Mutating a minibinder against dTDP-4-dehydrorhamnose 3,5-epimerase

A patch of strands and loops that mixes charged side chains with small hydrophobic ones poses an awkward chemical problem: a binder must cover the nonpolar surface while compensating any polar group it takes away from water. Here that patch belonged to dTDP-4-dehydrorhamnose 3,5-epimerase, and the binder was a helical protein of 63 residues.

Target sequence: MTKYAAPSRQLIEGVKTKPLRLVPDERGWLLEILRVDETDLFSTFGQVYVSATYPGVVKAWHYHKDQTDNFACVAGMVKLVLVDTRDASPTKGFVNEFFLGTQNPTLVQVPNLVYHGWKCIGLEPSLVVNIPNEPYNREQPDEYRLEPHGSLPYDWSRKDG

Starting binder: MEKYTKEELERNAKFMLRGYLLMKQQGFTLEEFIEKNEYDLKHSIKNYPELIEALREEVKKYE

Predicted structure:
Amino acid sequence: MTKYAAPSRQLIEGVKTKPLRLVPDERGWLLEILRVDETDLFSTFGQVYVSATYPGVVKAWHYHKDQTDNFACVAGMVKLVLVDTRDASPTKGFVNEFFLGTQNPTLVQVPNLVYHGWKCIGLEPSLVVNIPNEPYNREQPDEYRLEPHGSLPYDWSRKDG
Amino acid sequence: MEKYTKEELERNAKFMLRGYLLMKQQGFTLEEFIEKNEYDLKHSIKNYPELIEALREEVKKYE
């Protein structure tokens, strides 16, 4: 049976969001993402990186055993999708969808053990900034993967209305 | 999976050309660039072979 889970309106346990303030002026705009004094979000600095994704491309599914991710889409648009498979979670089975970009500037914090991925849904490459609390370990990467299609009950297809 | 239109193939191949040229400066070949991106593209785009042919055409025009 290939039944897909409908997105949940309730956040997956441990997921946090912060609306970001895009500050425009005659020269352009500024977008502050994460601060050390935001102690409900920030714990430690691990690294910061940017991931570019071509239109229609899916980068999924990933989870980390220890790492917490802080995602913001700063150019183009992505659909960020989270799936909770944690056995002891009160939100096990939940799917969260976020439509991110400068049209909806939002930081999404994803706790460890929650599967995540995104699809570029705009016409130009998307730029996703991640500010995790751990650096990438090249010798023993804290990154675990499943196939983007058929592994979790989520359909990445575009839905027209 | 998405199917790129003819216009999207051309446009998106130009985006990929930019990425390839940066990797070329670091000593990577076109085939290495294609291989590095194959998994995500092949699982995302129905007409992936046509996208790769469009990329090869863009590279020929540049060279």
């Amino acid at each position: 049976m290939t039944k897909y889970a409908a997105p949940s309106r309730q956040l997956i346990e441990g997921v946090k969001t912060k609306p970001l303030r895009l500050v425009p002026d005659e020269r352009g705009w500024l977008l502050e993402i994460l601060r050390v004094d935001e102690t409900d979000l920030f714990s430690t600095f691990g690294q910061v990186y940017v991931s570019a994704t071509y239109p229609g491309v899916v980068k999924a599914w990933h989870y980390h055993k220890d790492q917490t991710d802080n995602f913001a889409c700063v150019a183009g648009m992505v659909k960020l999708v989270l799936v909770d498979t944690r056995d002891a979670s009160p939100t096990k089975g939940f799917v969260n969808e976020f439509f991110l970009g400068t049209q909806n500037p939002t930081l999404v914090q994803v706790p460890n053990l929650v599967y995540h991925g995104w699809k570029c849904i705009g016409l130009e490459p998307s730029l996703v900034v991640n500010i995790p609390n751990e650096p990438y370990n090249r010798e023993q990467p804290d990154e675990y993967r499943l196939e983007p299609h058929g592994s979790l009950p989520y359909d990445w297809s575009r839905k027209d209305g | 999976m998405e199917k790129y239109t003819k216009e999207e193939l051309e446009r998106n191949a130009k985006f990929m050309l930019r990425g390839y040229l940066l990797m070329k400066q670091q000593g990577f070949t076109l085939e290495e660039f294609i291989e590095k991106n194959e998994y995500d593209l092949k699982h995302s785009i129905k007409n992936y072979p046509e996208l790769i042919e469009a990329l090869r055409e863009e590279v020929k025009k540049y060279e």

All the structures and outcomes below came from computation, with nothing measured in the lab. Each mutant was made from, and compared with, the current lead. At first this was the starting binder, which the model could not place reliably on the target.

1. Y4V+R11I changed Tyr4 in the binder's N-terminal loop and Arg11 in helix 1, neither of which had dependable contacts. The mutant came out behind in the prediction. Its placement was also uncertain, so nothing structural explained the loss or singled out either mutation.

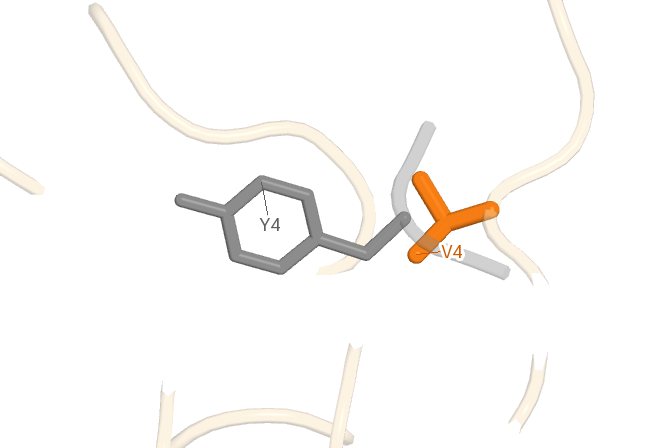
Y4V with the old binder laid onto the new pose, old side chain gray and new one orange; target residues, blue in these close-ups, are too distant to appear here. Here and below, any dashes link polar atoms that lie close in one sampled model; the text follows the consensus of the predictions, so the two can differ.

2. Y39N replaced the aromatic Tyr39 in helix 2, which had no established partner, with a small amide. By the model, this mutant was less likely to bind. It too lacked a trustworthy position, leaving the cause open.

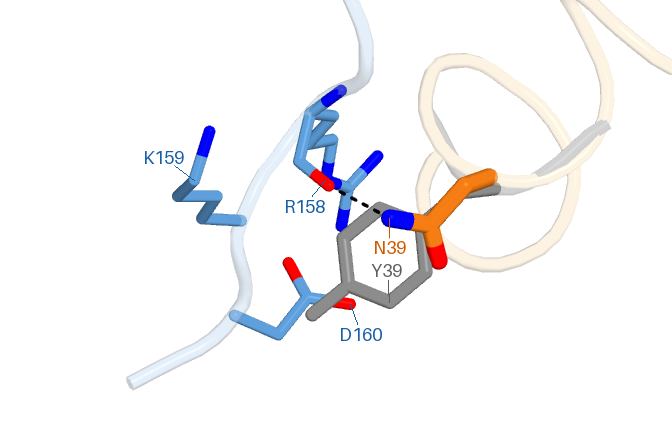
Y39N with the old binder laid onto the new pose, near target Arg158, Lys159 and Asp160.

3. E2W put a bulky indole in place of Glu2, a loop residue with no assignable contacts. The design fell behind in the prediction. Trp2 could not be located reliably against the target either.

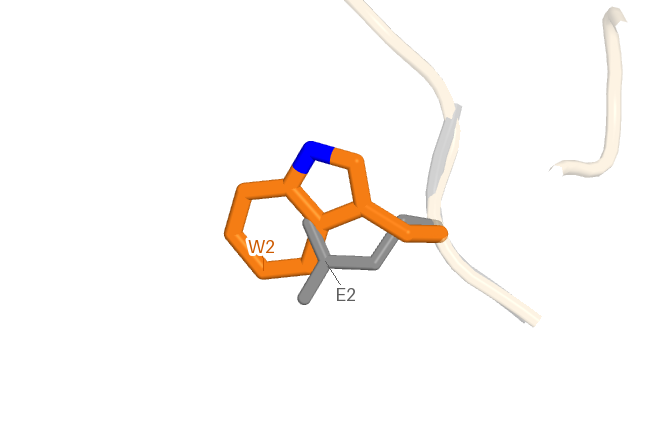
E2W with the old binder laid onto the new pose and no target residue within range.

4. D40N removed the charge from Asp40 in helix 2, whose partners were likewise unresolved. The prediction stayed about level, and the starting binder remained the current lead. With both placements uncertain, this said little about the value of the charge.

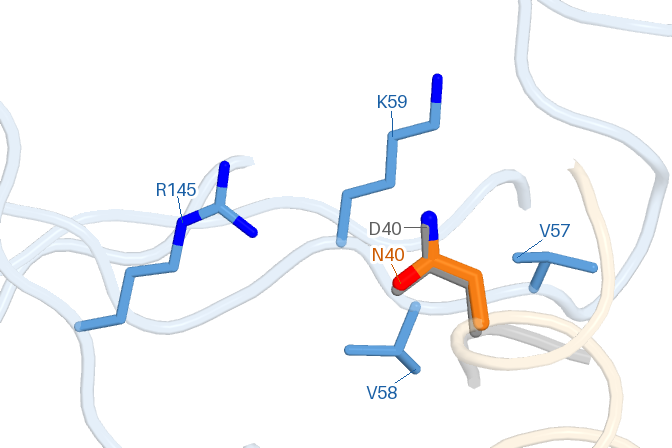
D40N with target Val57, Val58, Lys59 and Arg145.

5. E2D shortened Glu2, still without a known partner, by one methylene. This mutant came out ahead in the prediction and became the current lead. The binder now had a credible position, with Asp2 forming a salt bridge to target Lys119. Since Glu carries the same charge, the gain probably came from where the shorter side chain held its carboxylate.

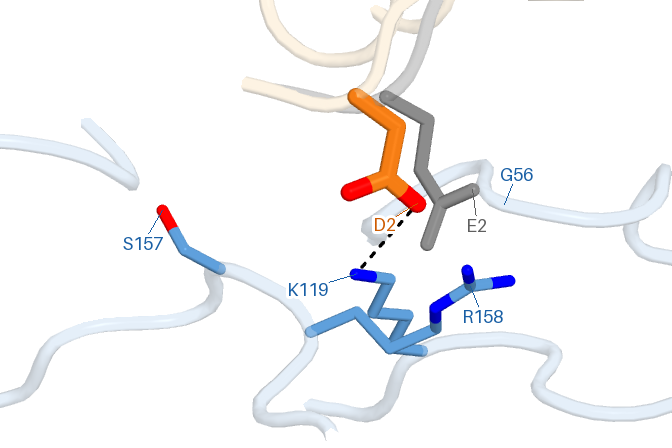
E2D with target Gly56, Lys119, Ser157 and Arg158.

6. F15Y added a hydroxyl to Phe15 in helix 1, whose ring lay against target Tyr54, Pro55, Glu124 and Pro125. The modelled interface was essentially unchanged, and the mutation was not kept. Tyr15 retained those contacts except for Pro55, and its hydroxyl gained no hydrogen bond to the target, so the two rings apparently did much the same job.

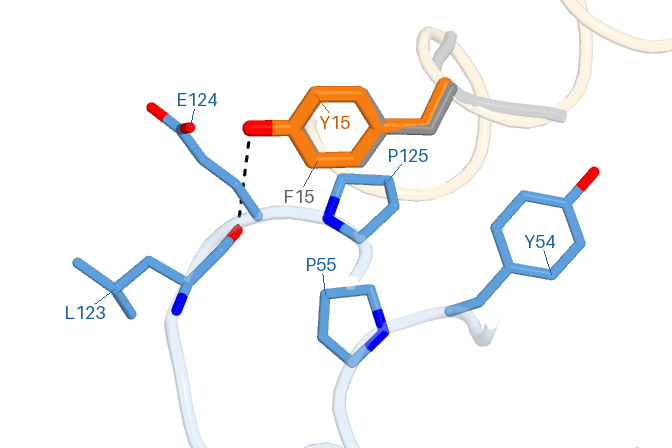
F15Y with target Tyr54, Pro55, Leu123, Glu124 and Pro125.

7. N37H introduced an imidazole in helix 2, where Asn37 only grazed target Tyr54. The mutant finished about even in the prediction and was set aside. His37 rested more fully against Tyr54, but the added contact brought no evident benefit.

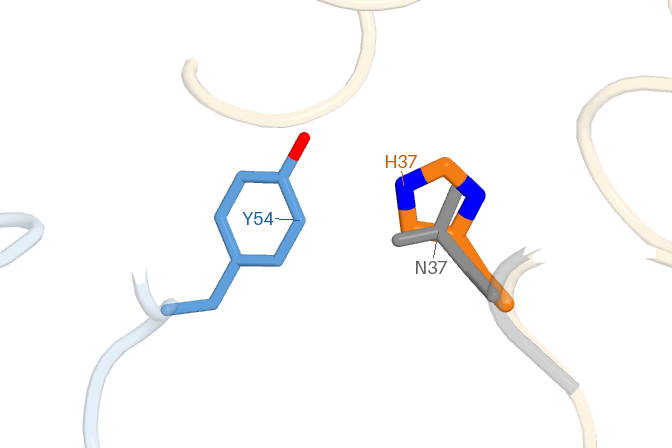
N37H beside target Tyr54.

8. Y4F removed the hydroxyl from Tyr4, which touched target Pro55 and hydrogen-bonded to its backbone. The modelled interface improved greatly, making this the current lead. Phe4 settled against target Gly56, while binder Asn12 now hydrogen-bonded to the Pro55 backbone. Binder Asp2 came into contact with target Arg158, and the backbone of binder Lys3 hydrogen-bonded to that arginine. Helix 2 gave up the hydrogen bond from Tyr39 to target Glu147, and binder Ile45 lost contact with Gly56. Plausibly, dropping the hydroxyl let the ring lie over the glycine's exposed backbone and left Pro55 available to Asn12.

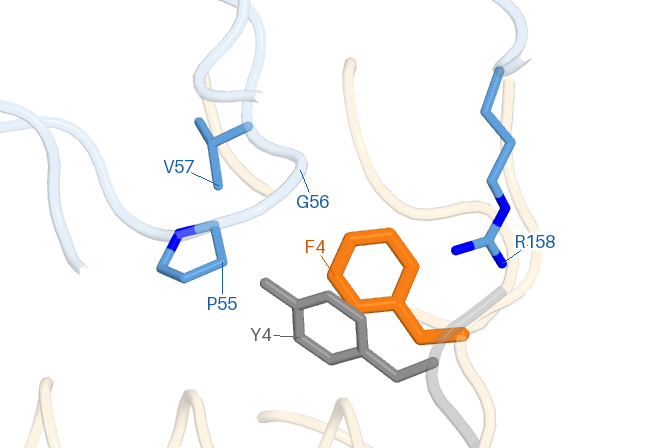
Y4F with target Pro55, Gly56, Val57 and Arg158.

9. L41V shortened Leu41 in helix 2, which leaned on target Val57. The model judged the mutant less likely to bind. Val41 scarcely reached Val57, suggesting that this hydrophobic contact needed leucine's length. Valine's weaker preference for helices may also have contributed.

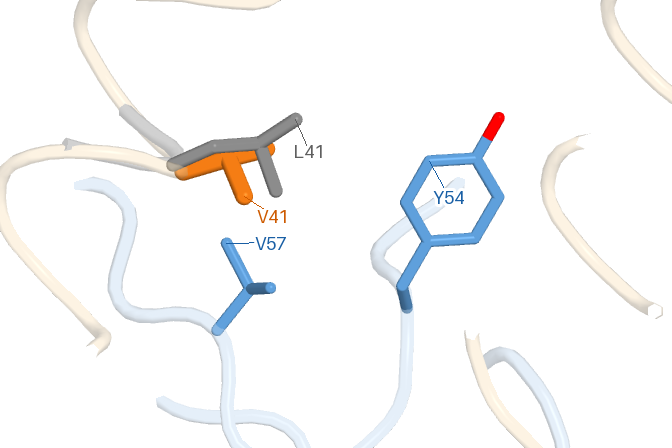
L41V with target Tyr54 and Val57.

10. E8I exchanged Glu8 in helix 1, a salt-bridge partner of target Arg158, for a branched hydrocarbon. It came out far behind in the prediction, and the binder no longer had a reliable placement. Losing the charge pair was a likely cause, although isoleucine's shape could also have been responsible.

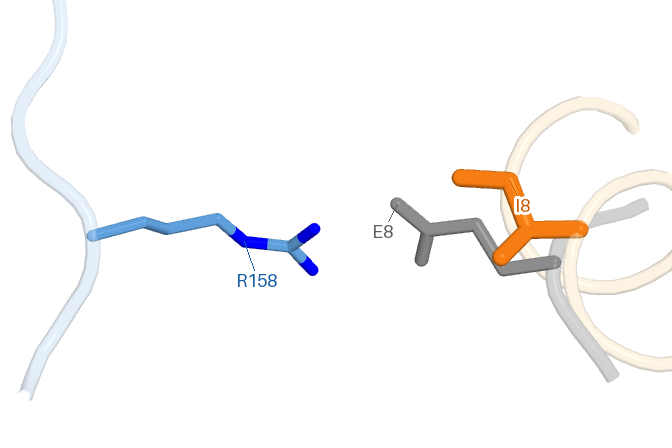
E8I laid onto the earlier design's pose, beside target Arg158.

11. K3E reversed the charge of Lys3, the loop residue whose backbone hydrogen-bonded to target Arg158. The prediction hardly moved, and Lys3 stayed. Glu3 made the same bond, as might be expected of an interaction that did not use the side chain.

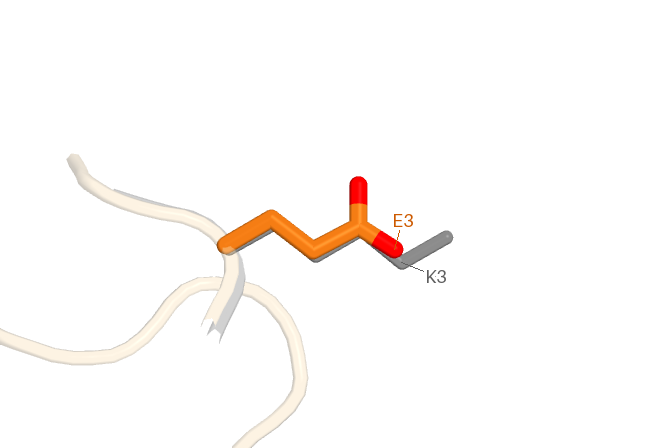
K3E, with no target residue near enough to be drawn.

12. N12W placed tryptophan in helix 1, where Asn12 sat against target Pro55 and hydrogen-bonded to its backbone. The modelled interface deteriorated sharply, and the binder's position became uncertain. The indole was probably too large for this spot and unable to reproduce the amide's bonding geometry.

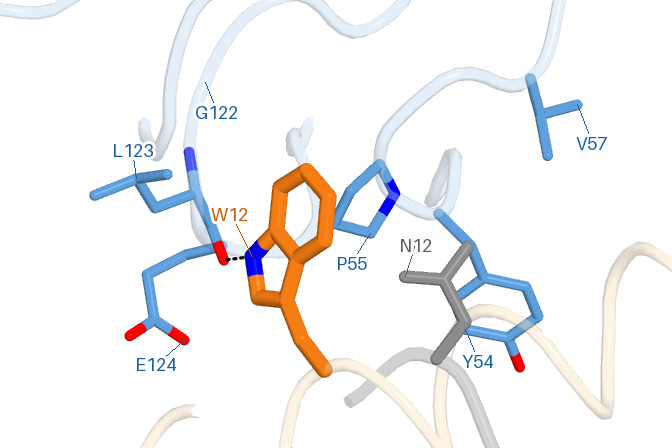
N12W with target Tyr54, Pro55, Val57, Gly122, Leu123 and Glu124.

13. E8A trimmed Glu8, the partner of target Arg158, to a methyl group. By the model, it was much less likely to bind, and no dependable placement emerged. Alanine is small and suits helices, so crowding could hardly explain this result. What Ala and Ile shared was the lack of a carboxylate, which pointed to the salt bridge.

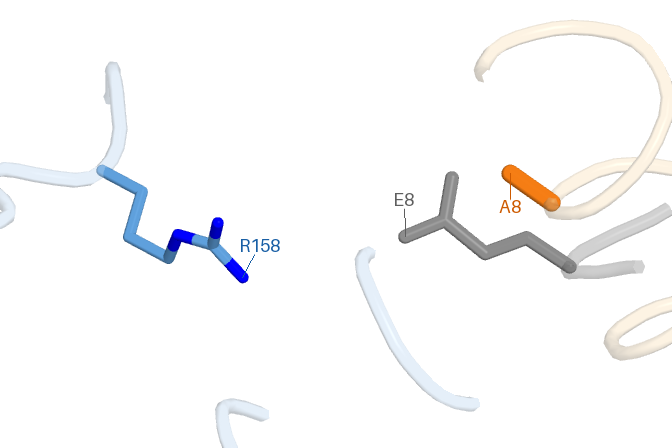
E8A beside target Arg158.

14. F15Y+G19D changed two positions a turn apart in helix 1. Phe15 contacted target Tyr54, Pro55, Glu124 and Pro125, whereas Gly19 had no consistent partner. The pair came out far ahead in the prediction and became the current lead. Tyr15 kept the ring contacts and added a hydrogen bond to the backbone of target Leu123, while Asp19 lay against Tyr54 and hydrogen-bonded to it. Replacing glycine may also have steadied the helix. F15Y alone had made little difference, but that was before Y4F, and G19D was never tested alone, so the gain could be credited only to the pair.

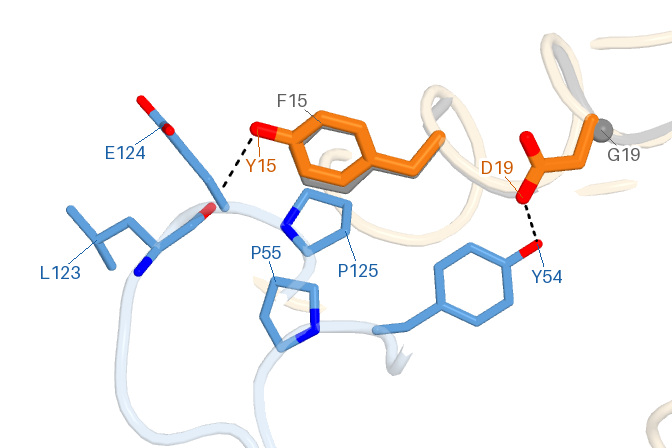
F15Y+G19D with target Tyr54, Pro55, Leu123, Glu124 and Pro125.

15. D2E+F4L altered the N-terminal loop. Asp2 formed salt bridges with target Lys119 and Arg158, also touching Arg158 and hydrogen-bonding to its backbone, while Phe4 covered target Gly56. The modelled interface deteriorated badly. Glu2 still paired with Lys119 and lay against it but lost Arg158, and Leu4 found no lasting contact. The backbone bond from binder Lys3 to Arg158 disappeared, as did the contact of binder Leu41 with target Val57. The loop seemed to need a short acid, a flat ring or both, but this mutant could not separate them.

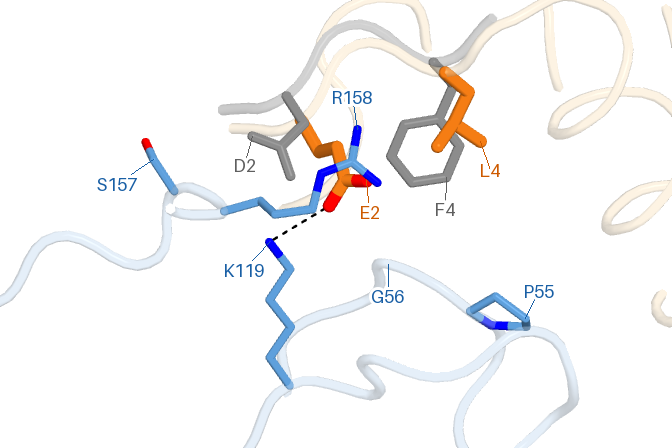
D2E+F4L with target Pro55, Gly56, Lys119, Ser157 and Arg158.

16. K36M+N37H changed neighbors in helix 2, where Lys36 had no regular target contact and Asn37 just brushed target Tyr54. The mutant was about as likely to bind as the current lead, by the model, and was not adopted. Met36 stayed unengaged, His37 again met Tyr54, and binder Leu41 lost touch with target Val57. The gained and lost contacts may have offset each other.

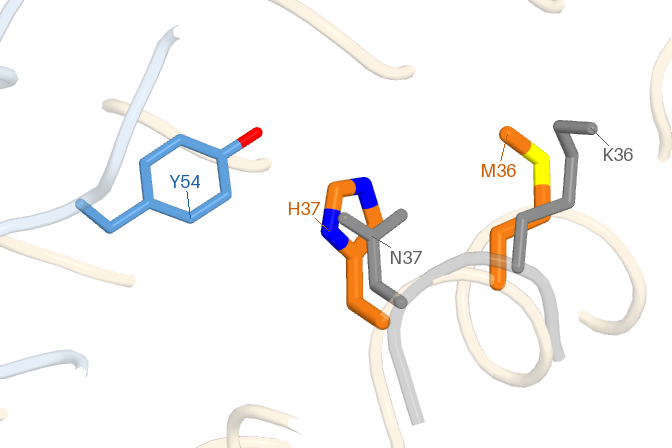
K36M+N37H near target Tyr54.

17. K61R swapped one positive side chain for another in helix 3, where Lys61 made no sustained contact with the target. The prediction was much the same, and the current lead stood. Arg61 also stayed clear of the interface, which probably explained the tolerance.

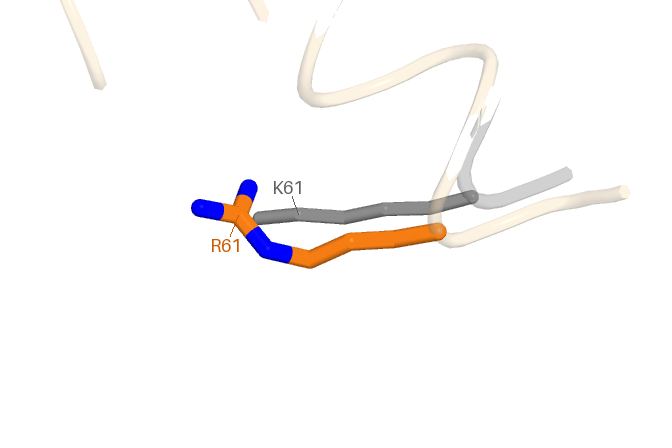
K61R, with no target residue close enough to show.

The best design overall was mutant 14, carrying E2D+Y4F+F15Y+G19D. It finished far ahead of the starting binder in the prediction, with a confidently modelled interface.

Final binder: MDKFTKEELERNAKYMLRDYLLMKQQGFTLEEFIEKNEYDLKHSIKNYPELIEALREEVKKYE

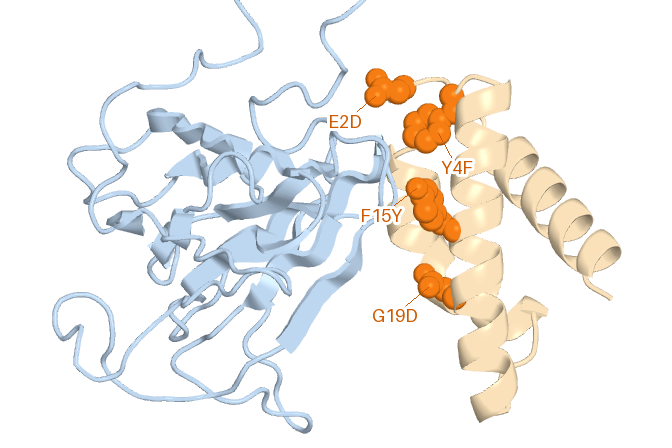
The final complex, with the target pale blue, the binder pale orange and the side chains that differ from the start as orange spheres.

For this target, the predictions favored acidic side chains facing Lys119 and Arg158: the short Asp at binder position 2 and Glu at position 8. Along the target's stretch from Tyr54 to Val57, they favored close-fitting shapes, with Phe4 over Gly56, the small amide of Asn12 at Pro55, and Leu41 reaching Val57. Tyr15 and Asp19 were favored together, combining aromatic contact with hydrogen bonds to the Leu123 backbone and to Tyr54.

Other binder residues completed the modelled interface, though their preferences were not tested in this arrangement. Met16 touched target Tyr54, Tyr39 and Asp40 engaged Arg145, Ser44 met Val57 and Val58, and Met1 and His43 reached His149. Binder positions 3, 36, 37 and 61 tolerated the substitutions tried.

The predictions argued against removing the acid at position 8, putting tryptophan at 2 or 12, restoring the hydroxyl at 4, shortening Leu41 to valine, or combining a longer acid at 2 with leucine at 4.